Q: The target is a glycogen debranching N-terminal domain-containing protein from Hyphomicrobiales: MSFKVPVGPAQIVIHGGQTILMSKLTGQIDYPSDKGLYFRDTRLLSAWAVYANGEPWDLLNGGAVSYDVARIFLINRAFATEDGAVPAQTLGLVLGRVIDGGMHEDLDITNYGLKPVRFNLEIALRCDFADIFEVEADHIVRRGHIGAR

The starting antibody Fv is: VH: DVQLQESGPSLVKPSQTLSLTCSVTGDSVSRYLWSWIRKFPGNRLEYMGFVSSSGKIYYNPSLKSRISITRDTSKNQYYLDLNSVTTEDTATYYCANYNFQYWGQGTLVTVSA VL: DIVLTQSPATLSVTPGNSVSLSCRASQSIYDALHWYQQKSHESPRLLIKYASERLSGIPSRFSGSGSGTDFTLSINSVETEDFGMYFCQQLLQNPFTFGGGTKLEIK

In silico complex, binder last:
């Protein structure tokens, strides 16, 4: 005998006070959806996505560390740069999210490769009453790695 | 949706400068990098060079002394100048975006007297 | 420059049959290889990026495999609209060179 158990969409939920953040396991917030950053009953952030020179990141692991803290570990897909392509699985990106009077997010990049890498870390976001903005960061990193899974 | 379109003369005399324009819609030429490629008779493709968001310019060494690639962000265009052309520069010229997903339709430039 | 050698130069196939096209790099390019289709009087159409990632809108009969120096484009059950030229391109380092192409033609 077999049966199917209904399973809801996997997501990460963290909160503090009147602020709630709901995202996919990748830390992304796709528009349209019921995910976002909410204050009271109002959604302030309805889309959030991170890219490396236009390419998305892949999930290694992630989730809520506590009710108000999440950590998401991502790895790059291959992407183009002016110095040639960066192969897949060369860079790690850790999203550290904290709800404390608002949402705070740290982005920590590790270069597991042998060569310096120059690229744009891009964040596309949508507020329900504001246009989407992209934030460009040009970052070259050569150092140790984060070994969390 | 990104679109690229080449424009310029279809006939250029030897020793003159070949000048082409790539007009871009749906994205900004100030972002990432923008390439020129040409296809010779006989189906040989040659990567010519790019201009990038950082202001870096790359020219294929085979063309280094003759090629210039520039951009105008206010018009959302970028340009190819190829100096001192010969009949061996007869080719279809393409512009393409940073990941080569979008190409212009191509423009045939014939170099003859 | 990194040289890409495509083989065969010409491949004749009856529609419905499956084929594989080869691209070999003169040195390791990891996964930094694109595959294109180009029909007469058209621009190159990107089919597969970074060796194996099929672009949205490309039929599932196209697939790419390989890494390092040896790469393959496979077309399962070739259709009449698939005939034309196929090129590979390396993206590891400048200049981003192309292979010589494989012509896929009706048998």
């Amino acid at each position: 005998m077999s049966f199917k158990v209904p399973v809801g969409p996997a997501q990460i939920v963290i909160h503090g006070g009147q602020t709630i953040l709901m995202s996919k396991l990748t830390g992304q917030i796709d528009y349209p959806s019921d995910k976002g950053l909410y204050f009271r009953d109002t959604r302030l952030l309805s889309a959030w996505a991170v890219y490396a020179n236009g390419e998305p990141w892949d999930l290694l692991n992630g989730g809520a560390v506590s009710y108000d803290v999440a950590r998401i570990f991502l790895i790059n897909r291959a992407f183009a740069t002016e110095d040639g392509a960066v192969p897949a699985q060369t860079l790690g990106l850790v999203l550290g999210r904290v709800i404390d009077g608002g949402m705070h997010e740290d982005l920590d990049i590790t270069n597991y490769g042998l060569k310096p890498v120059r690229f744009n870390l891009e964040i596309a976001l949508r507020c329900d009453f504001a246009d989407i903005f992209e934030v460009e960061a040009d970052h070259i990193v050569r150092r140790g790695h984060i070994g969390a899974r | 949706d990104v679109q690229l379109q080449e424009s310029g003369p279809s006939l250029v005399k030897p020793s003159q400068t070949l000048s082409l324009t790539c007009s871009v819609t749906g994205d900004s030429v100030s972002r990432y990098l923008w390439s020129w490629i040409r296809k010779f008779p006989g189906n040989r493709l040659e990567y010519m060079g790019f201009v990038s968001s950082s202001g870096k310019i790359y020219y294929n060494p085979s063309l280094k002394s003759r090629i210039s690639i520039t951009r105008d962000t206010s018009k959302n265009q970028y340009y190819l100048d190829l100096n001192s052309v010969t009949t061996e520069d007869t080719a279809t010229y393409y512009c393409a975006n940073y990941n080569f997903q979008y190409w212009g339709q191509g423009t045939l430039v014939t170099v003859s007297a | 420059d990194i040289v890409l050698t495509q083989s065969p130069a010409t491949l004749s196939v009856t529609p419905g049959n499956s084929v594989s096209l080869s691209c070999r790099a003169s040195q390791s390019i990891y996964d930094a290889l694109h595959w294109y289709q180009q029909k007469s009087h058209e621009s190159p159409r990107l089919l597969i990026k970074y060796a194996s990632e099929r672009l949205s809108g490309i039929p599932s009969r196209f697939s790419g495999s390989g890494s390092g120096t040896d790469f393959t484009l496979s077309i399962n059950s070739v259709e009449t609209e698939d005939f034309g030229m196929y090129f590979c391109q390396q993206l590891l380092q400048n200049p981003f060179t192309f292979g010589g192409g494989t012509k896929l033609e009706i048998k």

A: Every structure and binding effect here is a computed estimate, not a measurement.

Q: Numbering each chain sequentially, with target residues unprefixed, heavy-chain H:Y32 packs against N53 and E122 and hydrogen-bonds to E122 and the G54 backbone. Light-chain L:Y50 rests on A78 and F79 and bonds to the A80 backbone. Does H:Y32R/L:Y50H strengthen the hold on the target?

A: No, predicted binding gets much weaker, with no reliable pose. Arginine could pair with E122, but that may not make up for replacing two broad rings. The starting design remains the template.

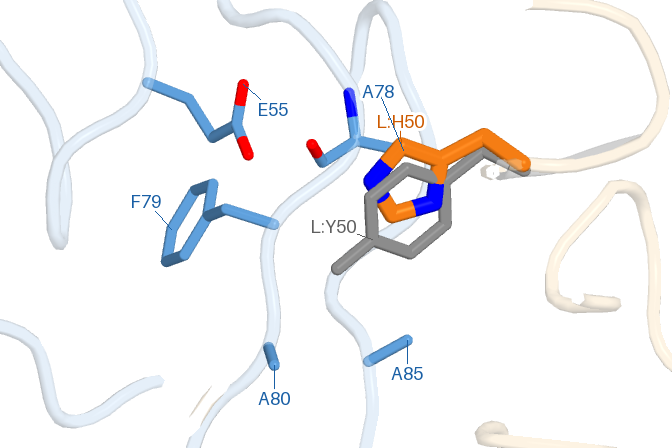
L:Y50H near A78, F79 and A80, with the old side chain gray, the new one orange and target residues blue. The close-ups each come from a single predicted structure, whose polar contacts are dashed; a bond that most other predictions lack is treated as absent in the text.

Q: H:S52 touches and hydrogen-bonds to E82, while L:D31 contacts P87 and bonds to the A88 backbone. Does H:S52R/L:D31I favour binding or disfavour it?

A: It strongly disfavours it in the model, leaving the placement uncertain. Arginine may crowd E82, and isoleucine's side chain cannot hydrogen-bond.

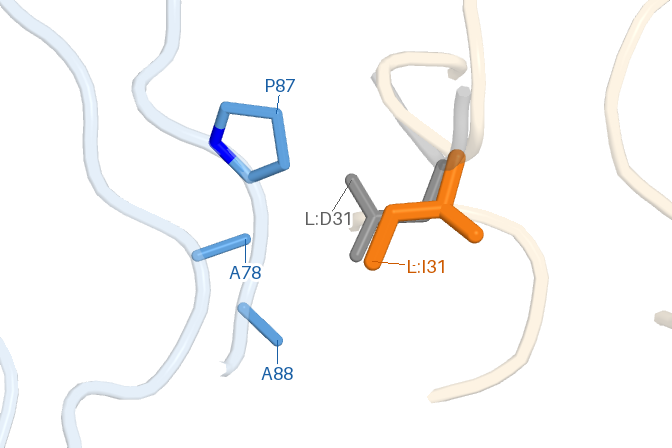
L:D31I overlaid on the template's pose near P87 and A88.

Q: H:L33 and H:F50 both lie against E82, and L:F96 against G84. Can I order H:L33I/H:F50W/L:F96W without worrying about losing binding?

A: No, binding likely drops sharply. No dependable complex emerges, perhaps because two tryptophans overfill the space around this target loop.

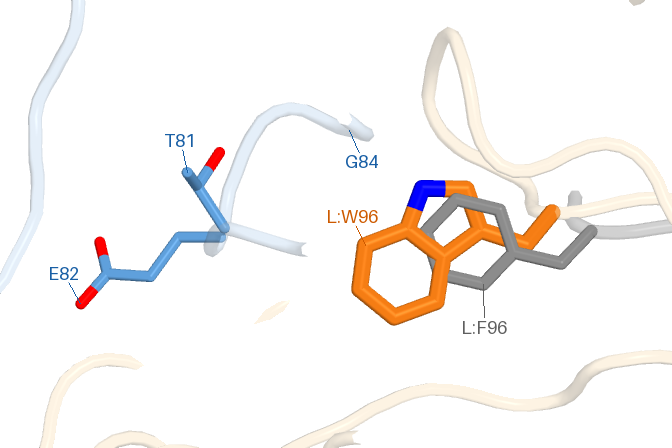
L:F96W beside T81, E82 and G84.

Q: H:S53 grazes N120, L:K49 forms a salt bridge with E55, and L:F96 covers G84. What's H:S53L/L:K49R/L:F96Y likely to do to binding?

A: Likely diminish it greatly. Two mutations are conservative, yet the model cannot settle on a pose, and the cause is unclear.

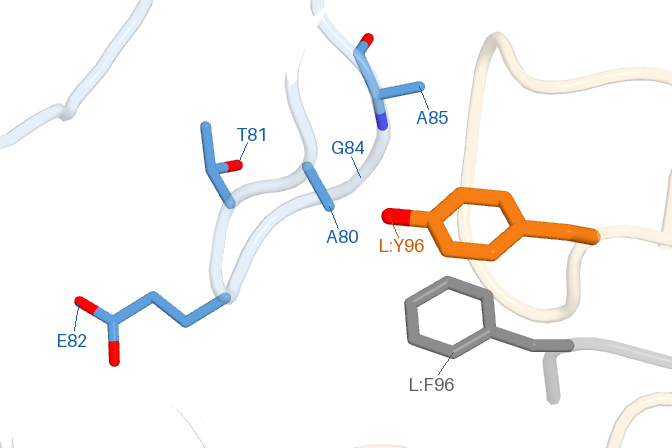
L:F96Y near E82, G84 and A85.

Q: Does H:Y32N/H:S53T/L:K49N strengthen binding? It changes the ring on N53 and E122, the serine near N120 and the lysine paired with E55.

A: No, computed binding is far weaker and the docking unreliable. Giving up both an aromatic contact and a complementary charge is a plausible cause.

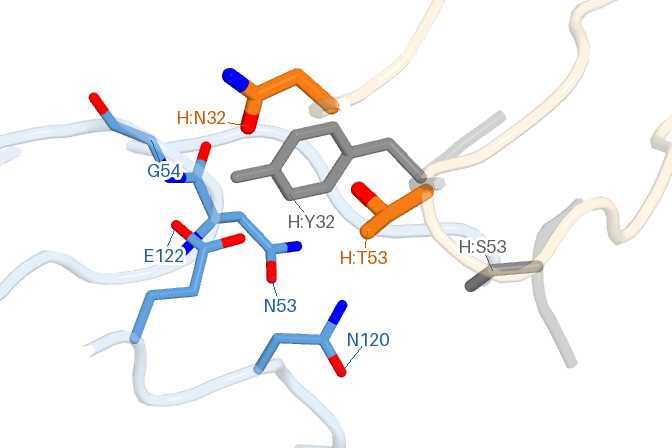
H:Y32N and H:S53T near N53, G54, N120 and E122.

Q: H:Y98 hydrogen-bonds to the N53 backbone, across from the target's G54 neighbour that H:Y32 binds, and L:L92 only brushes D83, G84 and A85. Does H:Y32N/H:Y98N/L:L92Y favour binding?

A: It disfavours it, by the prediction. L:Y92 packs against K115 and bonds to it through the backbone, but H:N32 has no lasting contact and H:N98 just skims A80. The H:R31 bridge to E134 and the H:S54 bond to E82 also vanish. The asparagines seem too short to replace the tyrosines.

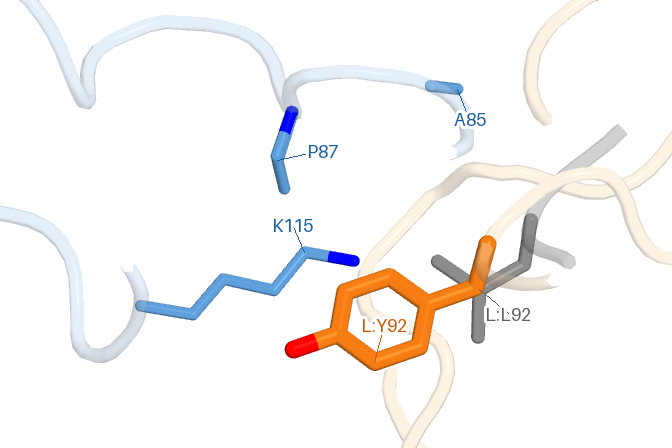
L:L92Y near A85, P87 and K115.

Q: Can I order H:Y98S/L:F96Y without losing binding? Those residues meet N53 and G84, respectively.

A: No, expect a steep drop, with no trustworthy pose. Serine probably cannot reach N53, and the added hydroxyl may fit poorly by G84.

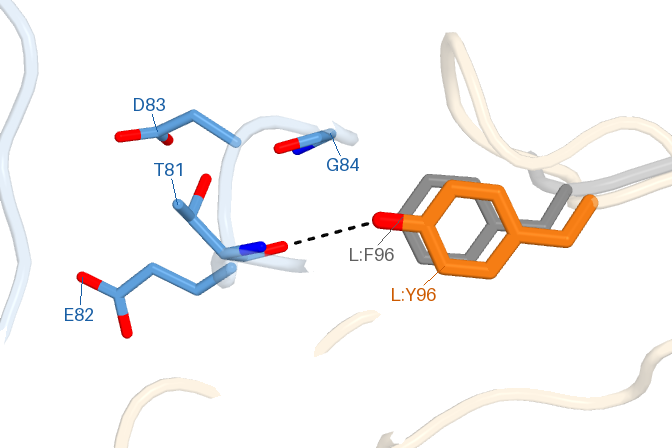
L:F96Y beside E82, D83 and G84.

Q: H:K56 touches E82 and pairs with D83, H:Y98 bonds to N53, and L:L91 makes a backbone-to-backbone hydrogen bond with A85. What's H:K56E/H:Y98R/L:L91I likely to do?

A: Likely diminish binding severely, and the pose is unresolved. Glutamate beside E82 and D83 should be repelled, though the other mutations may contribute.

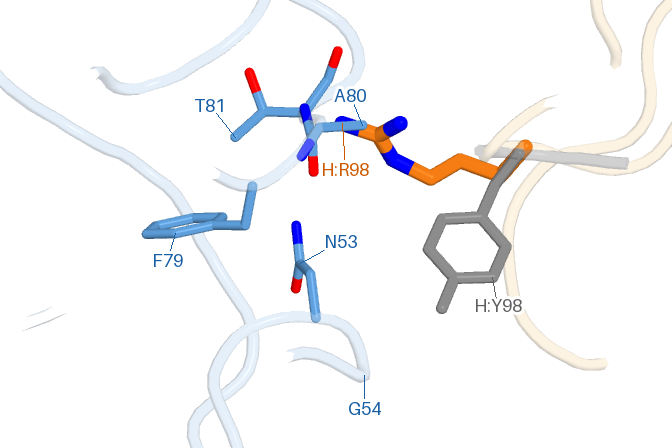
H:Y98R overlaid on the template's pose near N53, G54 and A80.

Q: Does H:Y98S/L:L92R strengthen the hold? It alters the N53 partner and the leucine skirting D83 to A85.

A: No, modelled binding gets weaker, without a convincing pose. Losing the tyrosine is again a suspect, and arginine may sit uneasily near K115.

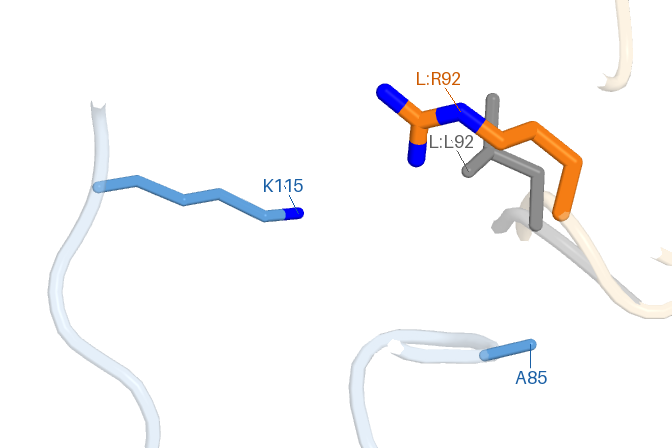
L:L92R near A85 and K115.

Q: H:S54 hydrogen-bonds to E82, and L:L92 still lies at the edge of D83 to A85. Does H:S54R/L:L92H favour binding or disfavour it?

A: Favours it, the model suggests, so this becomes the template. H:R54 packs against E82 and R118, forming a salt bridge with the former despite the latter's like charge. L:H92 only brushes D83 to A85 and K115, while H:R31 gains a bridge to E122. The new charge pairs may help, but neither mutation is tested alone.

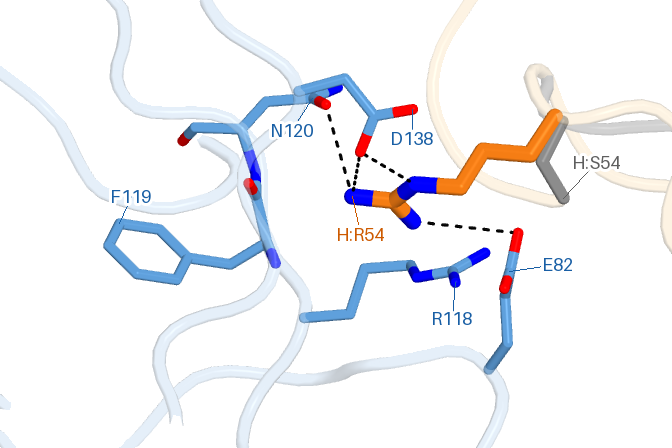
H:S54R near E82, R118 and N120.

Q: In this template, H:Y98 bonds to N53 and L:D31 leans on P87. Can I order H:Y98D/L:D31W without worry?

A: No, binding likely falls a long way, and no firm pose appears. Aspartate lacks the tyrosine's reach, and tryptophan may be too bulky beside P87.

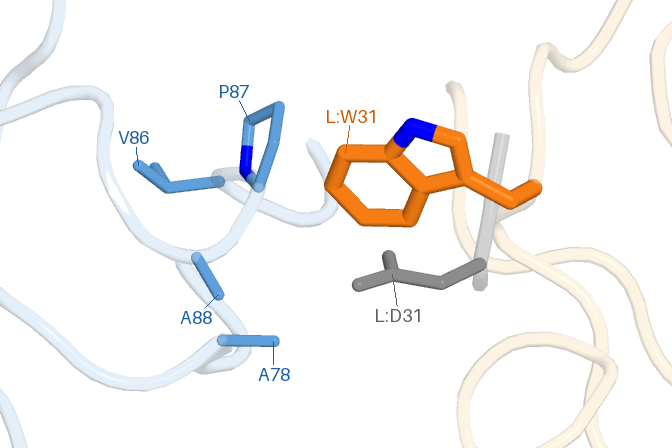
L:D31W near A78, P87 and A88.

Q: What's H:K56F/L:F96Y likely to do, given that the lysine meets E82 and D83 and the phenylalanine meets G84?

A: Likely diminish binding considerably, with the placement in doubt. The D83 salt bridge becomes impossible. All three mutants carrying L:F96Y fare badly, though it never appears alone.

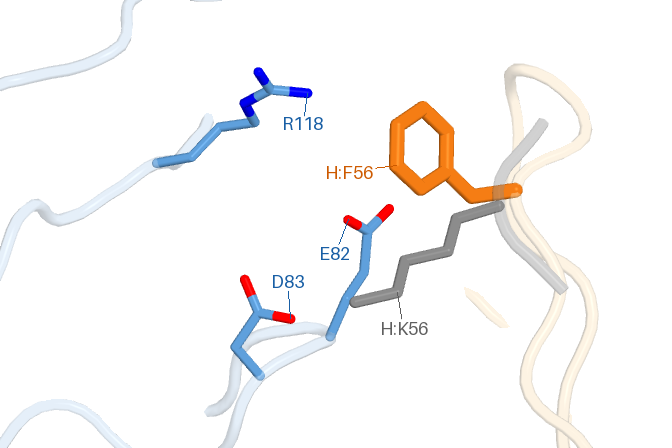
H:K56F overlaid on the template's pose near E82, D83 and R118.

Q: H:R54 pairs with E82 next to R118, and L:A32 grazes A85. L:Y50 contacts A78, F79 and A85 and bonds to the A80 backbone. Does H:R54S/L:A32G/L:Y50F strengthen binding?

A: Yes, it strengthens predicted binding and gives the new template. H:S54 regains its bond to E82, L:G32 makes no steady contact, and L:F50 packs across A78, F79, A80 and A85. That nonpolar patch appears content without the hydroxyl, and removing arginine may ease repulsion from R118. Of the previous pair, only L:L92H carries forward.

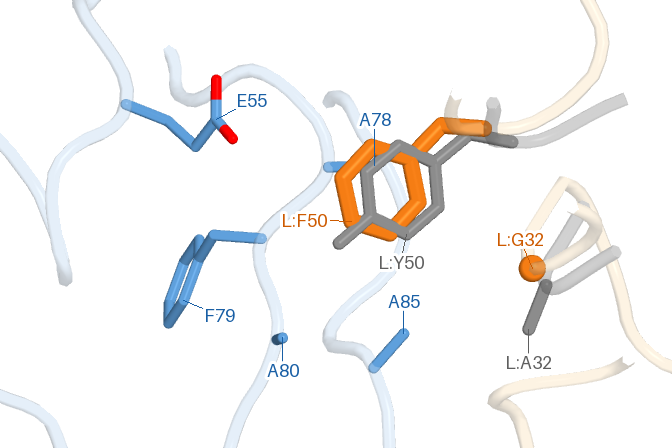
L:Y50F and L:A32G near A78, F79, A80 and A85.

Q: H:Y32 lies against N53 and E122 and bonds to the latter, while L:L91 keeps its backbone link to A85. Does H:Y32I/L:L91D favour binding?

A: It heavily disfavours it in the prediction, which finds no secure pose. Isoleucine cannot bond to E122, and aspartate may bring unwelcome charge to the acidic loop.

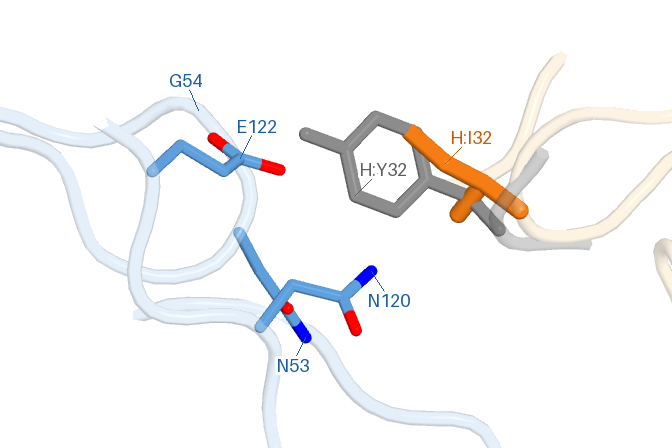
H:Y32I overlaid on the template's pose near N53, G54 and E122.

Q: H:L33 rests on E82, and L:E53 sits close to the similarly charged E55. Can I order H:L33F/L:E53A without losing binding?

A: Yes, binding should improve, and both mutations join the template. H:F33 covers T81 as well as E82, and L:A53 has no persistent contact. H:S52 stops packing against E82 but keeps its hydrogen bond. Broader packing and less repulsion could each explain the gain.

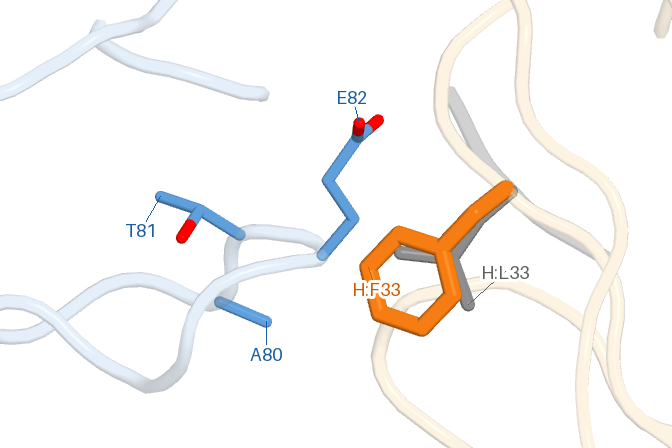
H:L33F beside A80, T81 and E82.

Q: H:Y98 now packs against N53 and A80 while bonding to the N53 backbone. L:D31 touches P87 and bonds to the A88 backbone. What's H:Y98L/L:D31E likely to do?

A: Likely diminish binding substantially. L:E31 keeps both contacts and adds A78, but H:L98 retains only its packing on N53, and H:Y32 loses its bond to G54. That points toward the missing tyrosine, without proving it.

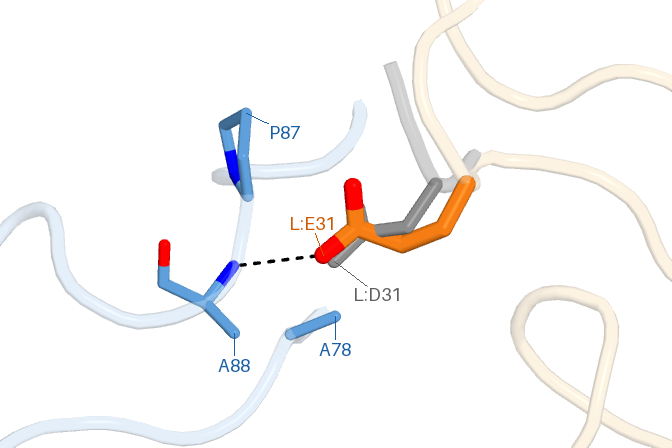
L:D31E near A78, P87 and A88.

Q: Which design comes out best?

A: The one carrying H:L33F/L:A32G/L:Y50F/L:E53A/L:L92H, with a confidently modelled interface and far better predicted binding than the start: VH: DVQLQESGPSLVKPSQTLSLTCSVTGDSVSRYFWSWIRKFPGNRLEYMGFVSSSGKIYYNPSLKSRISITRDTSKNQYYLDLNSVTTEDTATYYCANYNFQYWGQGTLVTVSA VL: DIVLTQSPATLSVTPGNSVSLSCRASQSIYDGLHWYQQKSHESPRLLIKFASARLSGIPSRFSGSGSGTDFTLSINSVETEDFGMYFCQQLHQNPFTFGGGTKLEIK

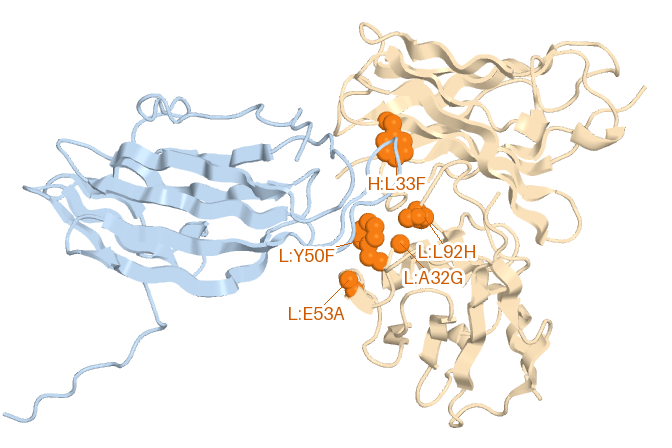
The final complex, with the target pale blue, the binder pale orange and side chains that differ from the start as orange spheres.

Q: What does this target want from a binder?

A: The predictions favour a close fit around the target's A78 to A88 loop. Phenylalanines at H:33, H:50, L:50 and L:96 pack against it, small polar H:S52 bonds to E82, and L:Y30 and L:D31 meet P87. L:D31, L:L91 and L:N94 hydrogen-bond to the loop's backbone.

Beside the loop, they favour tyrosines at H:32 and H:98, which combine packing with hydrogen bonds around N53, G54 and E122. Every mutant replacing either fares worse. Positive residues suit the exposed acids: H:R31 for E122, H:K56 for D83 and L:K49 for E55.

They argue against negative charge facing E55 or D83, and against extra bulk at H:50, H:52, L:31 or L:96. Since mutations always come in groups, each single-position preference remains an inference.